# Nanobody substitutions at a helical site on toxin HigB

The site on toxin HigB from Bacteroidota posed a problem of mixed chemistry. Its leucine, isoleucine and phenylalanine side chains lay among aspartates, lysines and arginines, so a binder had to cover a greasy surface while leaving the nearby charges with either water or a partner.

HigB sequence: METSGSVMLRFDVIFLEEARDFLLNLDEKSRDKIIFNIDKAKIKTDKELFKKLRDEIWEFRTLFNKTHFRIFAFWDRDEEQETLVLATHGIIKKTDKTPKREIDKAEQIRLRYFELKKKKNDNKK

Starting nanobody (VHH): QLQLVESGGGLVQAGGSMRLSCAASRNVGGFFLGWHRQAPGKQRELVAKILSSFPIYADSVKGRFTISRDNTKNTVYLQMNSLKVEDTAVYYCAAYSVAADETYWGQGTQVTVSS

Co-folded model of the target and the binder:
Amino acid sequence: METSGSVMLRFDVIFLEEARDFLLNLDEKSRDKIIFNIDKAKIKTDKELFKKLRDEIWEFRTLFNKTHFRIFAFWDRDEEQETLVLATHGIIKKTDKTPKREIDKAEQIRLRYFELKKKKNDNKK
Amino acid sequence: QLQLVESGGGLVQAGGSMRLSCAASRNVGGFFLGWHRQAPGKQRELVAKILSSFPIYADSVKGRFTISRDNTKNTVYLQMNSLKVEDTAVYYCAAYSVAADETYWGQGTQVTVSS
Repeated sequence: METSGSVMLRFDVIFLEEARDFLLNLDEKSRDKIIFNIDKAKIKTDKELFKKLRDEIWEFRTLFNKTHFRIFAFWDRDEEQETLVLATHGIIKKTDKTPKREIDKAEQIRLRYFELKKKKNDNKK
Repeated sequence: QLQLVESGGGLVQAGGSMRLSCAASRNVGGFFLGWHRQAPGKQRELVAKILSSFPIYADSVKGRFTISRDNTKNTVYLQMNSLKVEDTAVYYCAAYSVAADETYWGQGTQVTVSS
């Protein structure tokens, strides 16, 4: 553990409703390991922890007790001087290949997020 | 060597509010922070913990207590609202390292809720 200087975060993470629900429904040790690995990815680049999948969709990766967990995510860089990653939902991966439907689901959540954000900004006046 | 110092405890009337603070002696970026409590004659129990920015609460305090952390001050807070006599306990700050599987504890601060 570091004891000197500030640790620079590469990004902050927001857990959207389905991602939060996924984590809360897991056993405590699996949940804690996933969040620990997400915290590590916020500090340094590591493709074993956080990897681009397709288009705008990324995944956080955790292997724990022989179980492969994935938390899908996307970037929001619209905020000044801060970079956000939004976790959309999670799965327990049962095959070597990420199902296309999960990537599509993450993309739909991403599109809805930006649609709502645009609507909120249009209503600021 | 990680030291944790609680503050903010004391006497409060039922229905009241109180905020606990816990300052760490150094950077806690690699730790999950939390609060536990021990009432007389009972075992120490989890009250709340915050995994990065993801809070988890015991059922008995959900909706009444809020945990937060300030990374710039290496401090974790517990806002306690709608306090009940049953919340009377010594409250301990905890820092847990998943990598080392070790927990560091503070000295505790007494919270007494009077009816």

Every verdict on binding here came from scoring predicted structures, with nothing measured. Residues are numbered sequentially along each chain, not by an antibody scheme. Each variant was built on and compared with the reference, meaning the best design up to that point.

## F32N and V98A

Combining F32N in CDR1 with V98A in CDR3 gave a variant that ranked lower than the starting design. Binder F32 had rested against target D32, I35 and F36, and binder V98 also met F36. The variant had no reliably predicted pose, so its contacts were unknown. Both substitutions removed nonpolar surface near the same target ring, a plausible cost that could not be divided between them.

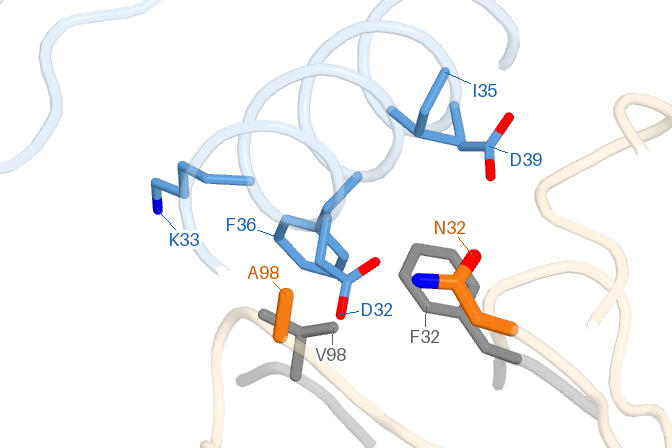
F32N and V98A beside target D32, I35 and F36, with old side chains in gray, new ones in orange and target residues in blue. Only one of the repeated predictions is pictured each time, with dashes for its possible hydrogen bonds; the text goes by what most predictions agree on, which may be fewer bonds.

## S52H and V98L

The pair S52H in CDR2 and V98L in CDR3 was inferior by the score. The binder's small S52 had hydrogen-bonded to target D39 and K42, while V98 lay against target F36. No dependable pose emerged. Histidine may have been too bulky for the serine's polar niche, although the longer leucine could also have contributed.

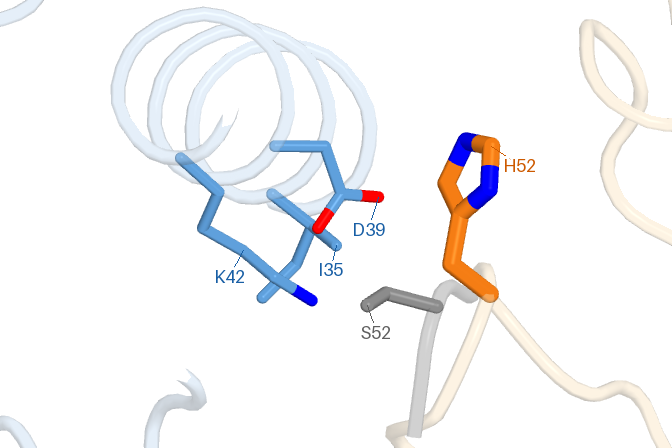
S52H with target I35, D39 and K42.

## K49A

On its own, K49A in CDR2 ranked far lower than the reference. The lysine had formed a salt bridge with target E28 while sitting near the like charge of target R31. Alanine removed both the attraction and the possible repulsion, and the nanobody could no longer be placed with confidence. The lysine apparently offered much more than its positive neighbor cost.

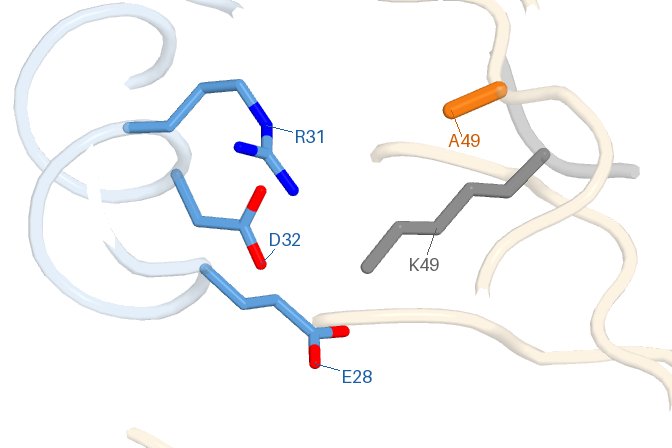
K49A with target E28, R31 and D32.

## R26S and K49E

With R26S in CDR1 and K49E in CDR2, the design was far inferior by the score. Binder R26 had made no lasting contact with HigB. Glutamate at binder position 49 could in principle have attracted target R31, but it would also have faced the acidic E28, the lysine's former partner. The pose was too uncertain to check this, though the result resembled the earlier loss of the lysine.

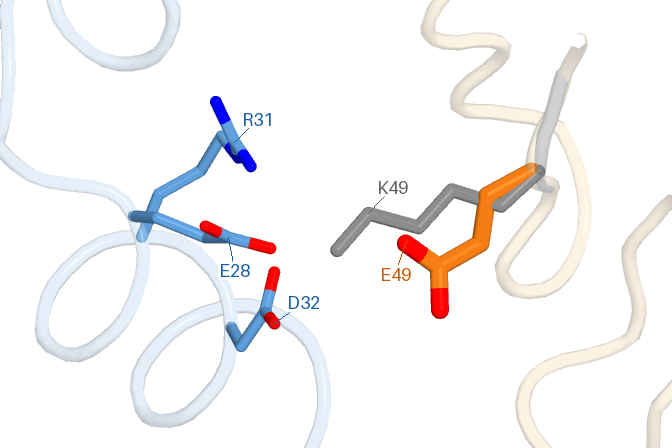
K49E, laid onto the earlier design's pose, with target E28, R31 and D32.

## K49T and V98L

K49T in CDR2, together with V98L in CDR3, ranked far lower. Threonine was polar but too short and uncharged to replace the salt bridge to target E28, and leucine altered the side chain facing target F36. No trustworthy pose was found. All three variants lacking K49 had now fallen steeply, suggesting a need for its long, positive side chain.

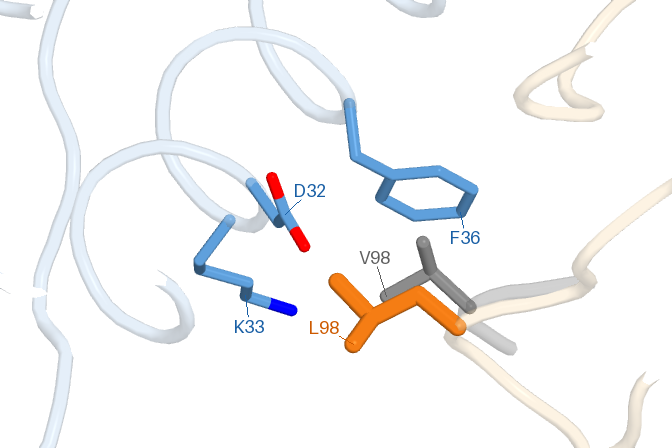
V98L with target D32, K33 and F36.

## F32H and S53W

A lower rank followed F32H in CDR1 and S53W in CDR2. Binder S53 had only grazed target V13 and F15, a nonpolar pair that tryptophan might have covered, but the prediction did not settle on a pose. The large indole may not have fitted, or histidine may have been too polar to replace phenylalanine against target I35 and F36.

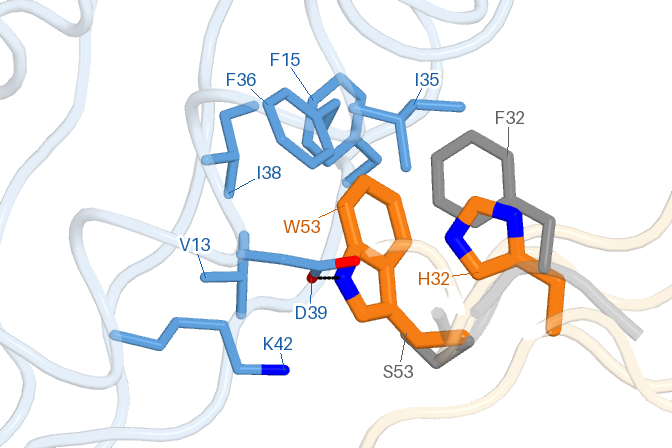
S53W and F32H with target V13, F15, I35 and F36.

## G30F and F54Y

The variant carrying G30F in CDR1 and F54Y in CDR2 was inferior by the score. Binder G30 had no regular partner, whereas binder F54 nestled among target F15, R20, L23, L24 and I35. The new contacts could not be read reliably. A hydroxyl in that largely nonpolar pocket was one possible penalty, and the loss of a flexible glycine was another.

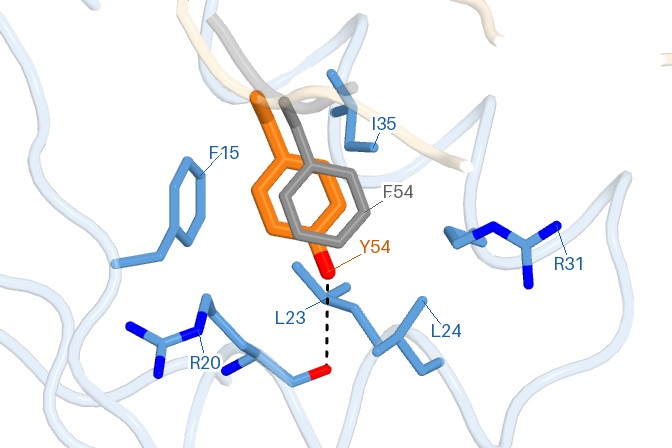
F54Y among target F15, R20, L23, L24 and I35.

## N27D and F32H

Two CDR1 substitutions, N27D and F32H, together ranked lower. Binder N27 had only brushed target G5 and V7, neither of which offered a countercharge for aspartate. The pose was again uncertain. Every variant so far with a more polar residue at binder position 32 had lost ground, though always alongside a second substitution.

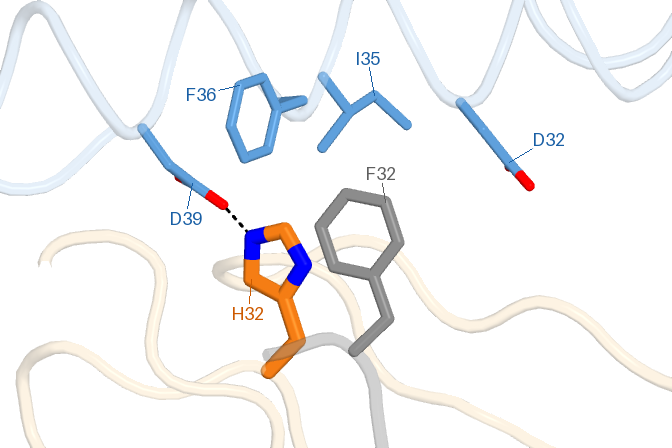
F32H with target D32, I35, F36 and D39.

## A99P

The single CDR3 substitution A99P was far superior by the score and became the reference. Alanine had scarcely reached target F36, whereas proline packed against it. The pose shifted: binder L51 gained contact with target F36 and D39, binder V98 reached target D32, and binder F32 let go of F36. Proline's ring suits an aromatic face, and its restricted backbone may also have steadied the loop.

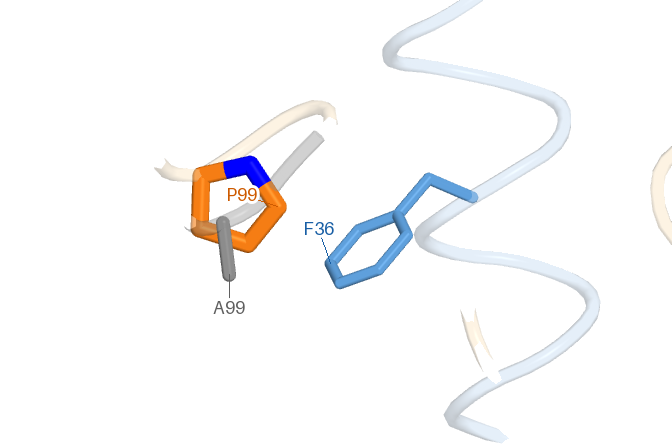
A99P with target F36.

## I56L

Made on the A99P reference, I56L in CDR2 ranked lower. Both isoleucine and leucine lay against target R31, so the contacts did not explain the difference between these equally sized side chains.

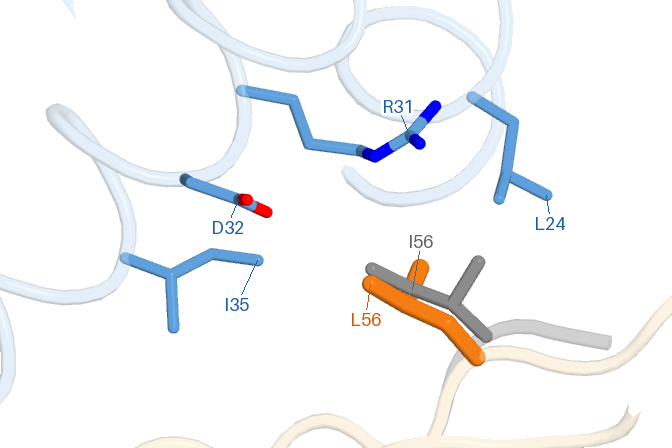
I56L with target L24, R31, D32 and I35.

## G29A

G29A in CDR1 proved inferior by the score. Neither glycine nor alanine held a steady contact with HigB. Elsewhere, binder F32 regained target F36 while binder L51 lost target F36 and D39, reversing part of the rearrangement seen with A99P. The added methyl group may have acted indirectly, through the shape of the loop.

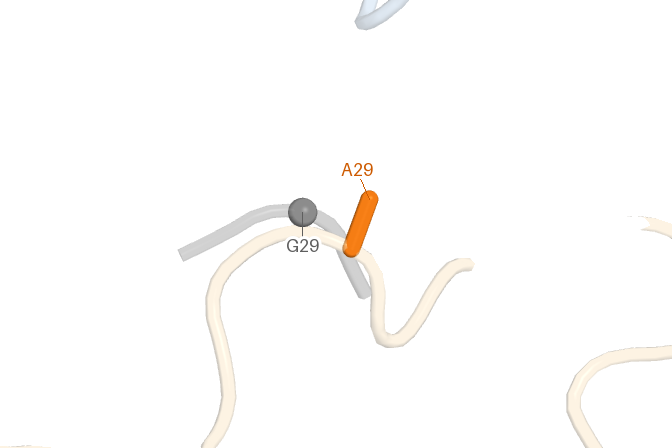
G29A, with no target residue near enough to be drawn.

## G29A and P55I

G29A in CDR1 combined with P55I in CDR2 ranked higher, and both were carried forward with A99P. Binder P55 had lacked a steady partner, but I55 made a backbone hydrogen bond to target R20, and binder A29 now lightly touched target S4. In the shifted pose, binder S52, I56 and framework T72 gained packing against target D39, L24 and G5, respectively.

Since G29A alone had ranked lower, the gain pointed to P55I, at least in the presence of A29. The new bond involved backbone, so release from proline's constraint may have mattered more than the isoleucine side chain.

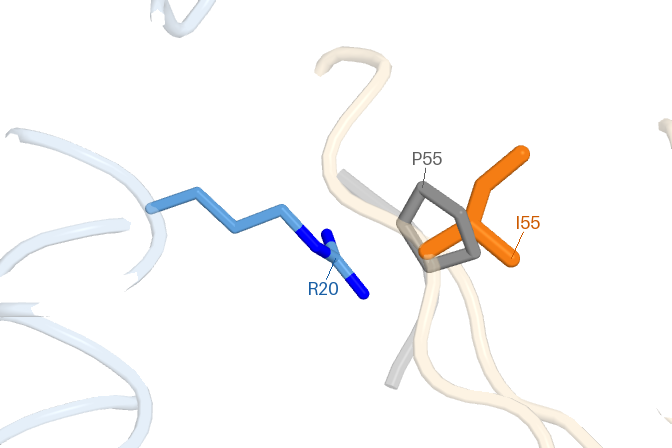
P55I with target R20.

## S52P and F54Y

Against the updated reference, the CDR2 pair S52P and F54Y was far inferior by the score. Binder S52 had made a backbone hydrogen bond to target E2, leaned on D39 and hydrogen-bonded to K42, while binder F54 filled its pocket. The variant yielded no convincing pose. Proline lacked both serine's hydroxyl and its backbone NH, and tyrosine added polarity to the pocket ring, so either could have been responsible.

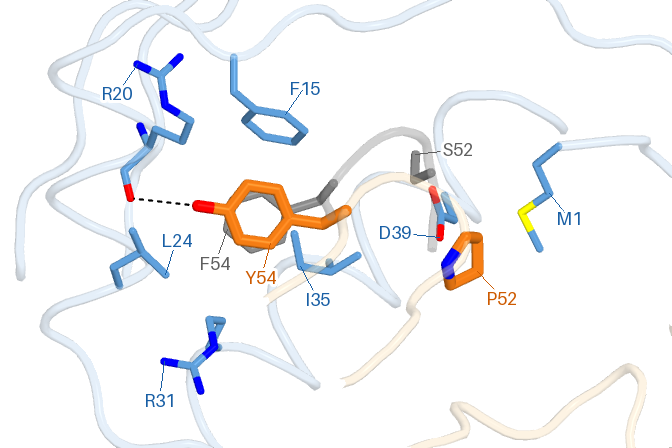
F54Y and S52P with target F15, R20, L24, I35 and D39.

## V98D

V98D in CDR3 ranked far lower. Valine had packed against target D32, K33 and F36. Aspartate kept the F36 contact and formed a salt bridge with K33, and binder Y96 and P99 picked up contacts nearby, but binder D101 lost its salt bridge to target K29. The new ion pair probably could not repay that loss and the cost of holding a carboxylate near an aromatic ring and the target's acidic D32.

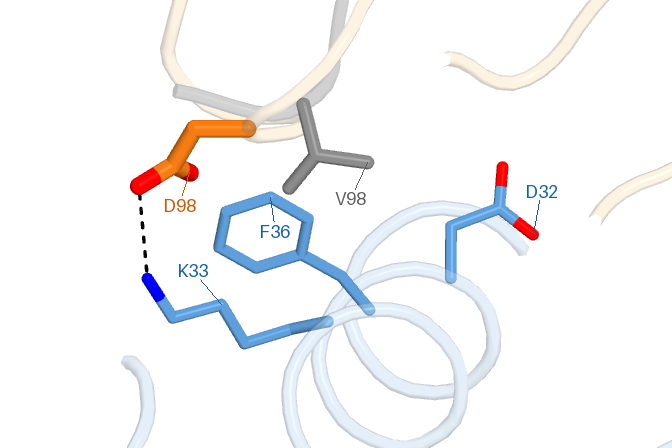
V98D with target D32, K33 and F36.

## F32Y and I56T

Introducing F32Y in CDR1 and I56T in CDR2 left the design inferior by the score. As the pose moved, tyrosine traded packing on target D32 and I35 for packing on F36, with hydrogen bonds to D39 and the F36 backbone. Threonine kept target L24 but lost R31, and binder L51 came away from target F36 and D39. The added hydrogen bonds seemingly did not offset the disturbed packing.

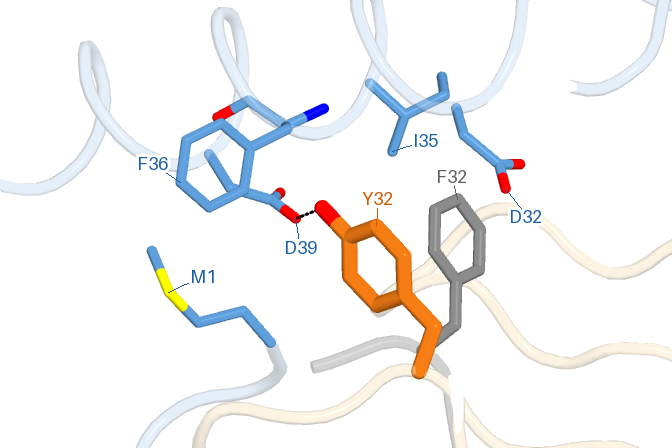
F32Y with target D32, I35, F36 and D39.

## L51Y and V98M

L51Y in CDR2 plus V98M in CDR3 ranked lower. Both larger side chains kept their target partners: I35, F36 and D39 for tyrosine, and D32, K33 and F36 for methionine. Around them, binder F32 moved from target I35 to F36, and binder S52 and T72 lost their packing on target D39 and G5. The extra bulk may have displaced other residues without reaching anything new.

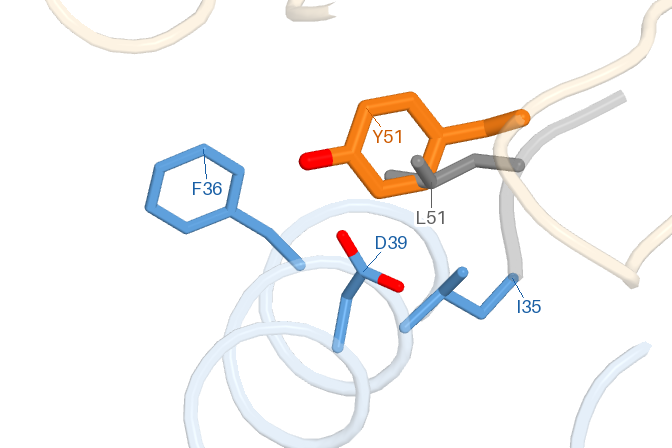
L51Y with target I35, F36 and D39.

## S52G and S53A

The adjacent CDR2 substitutions S52G and S53A ranked about level with the reference, which was retained. Glycine only skimmed target D39 and K42, and the serines' hydrogen bonds to target E2 and K42 disappeared, while alanine settled against target F15. That nonpolar contact may have compensated, or the hydrogen bonds may have been worth little.

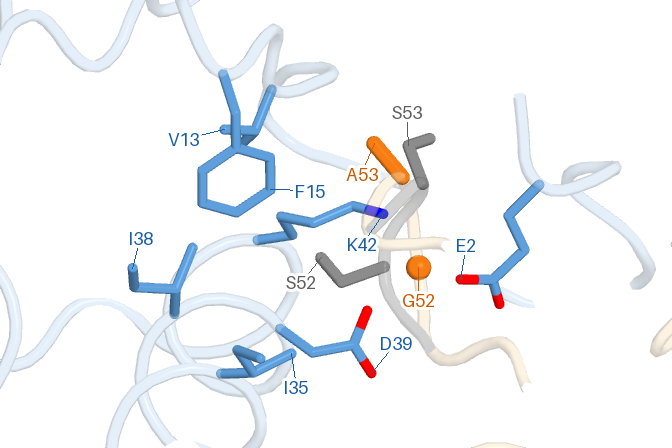
S52G and S53A with target E2, F15, D39 and K42.

## A29M and F54L

With A29M in CDR1 and F54L in CDR2, the variant was far inferior by the score. Methionine reached target V7, while leucine kept target R20, L23 and L24 but lost F15 and I35. The pose shifted, giving binder S53 a hydrogen bond to the backbone of target V13 but drawing binder L51 off target F36 and D39. An underfilled pocket was a likely cause, although F54L was never tested alone.

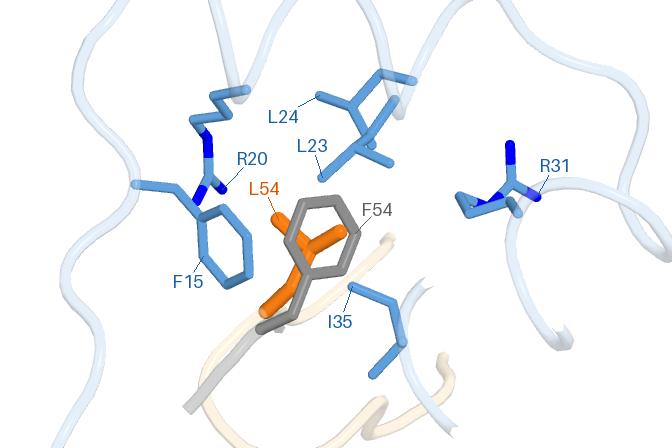
F54L among target F15, R20, L23, L24 and I35.

## The design with G29A, P55I and A99P

The best design overall carried G29A, P55I and A99P. It ranked far higher than the start, and its interface was predicted with confidence.

Final sequence: QLQLVESGGGLVQAGGSMRLSCAASRNVAGFFLGWHRQAPGKQRELVAKILSSFIIYADSVKGRFTISRDNTKNTVYLQMNSLKVEDTAVYYCAAYSVPADETYWGQGTQVTVSS

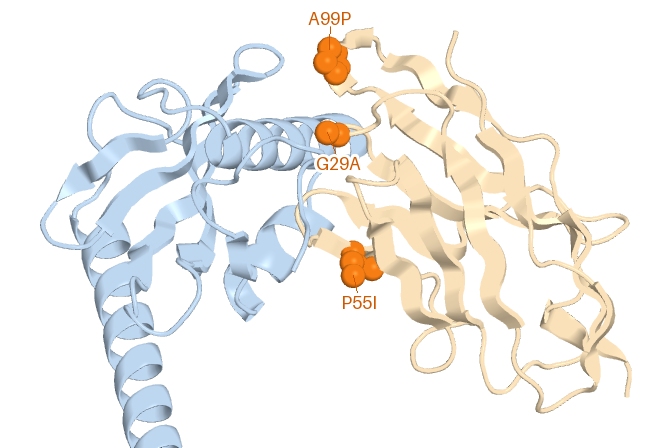
The whole final complex, with HigB in pale blue, the nanobody in pale orange and the side chains from G29A, P55I and A99P as orange spheres.

## What the predictions favored against HigB

The predictions favored close nonpolar packing on the target's helices. Binder F54 occupied the pocket around target F15, L23, L24 and I35, with binder I56 alongside. Binder F32, L51, V98 and P99 covered the target helix from D32 to D39, where proline against F36 gave the clearest single gain. This pattern suggested phenylalanine at binder positions 32 and 54, modest aliphatic side chains at 51 and 98, isoleucine at 56 and proline at 99.

Among polar features, the predictions favored lysine at binder position 49, paired with target D32 in the final model, and isoleucine over proline at 55, with a backbone bond to target R20. Binder D101 and framework R69 added salt bridges to target K29 and E2. Small residues appeared to suit positions 52 and 53, even without their hydrogen bonds.

The clearest things to avoid were removing K49 and placing aspartate at 98. Paired substitutions also argued, less directly, against polar replacements for either phenylalanine, a smaller residue at 54, histidine or proline at 52, and extra bulk at 51 and 98. An added hydrogen bond or salt bridge did not by itself mean better predicted binding.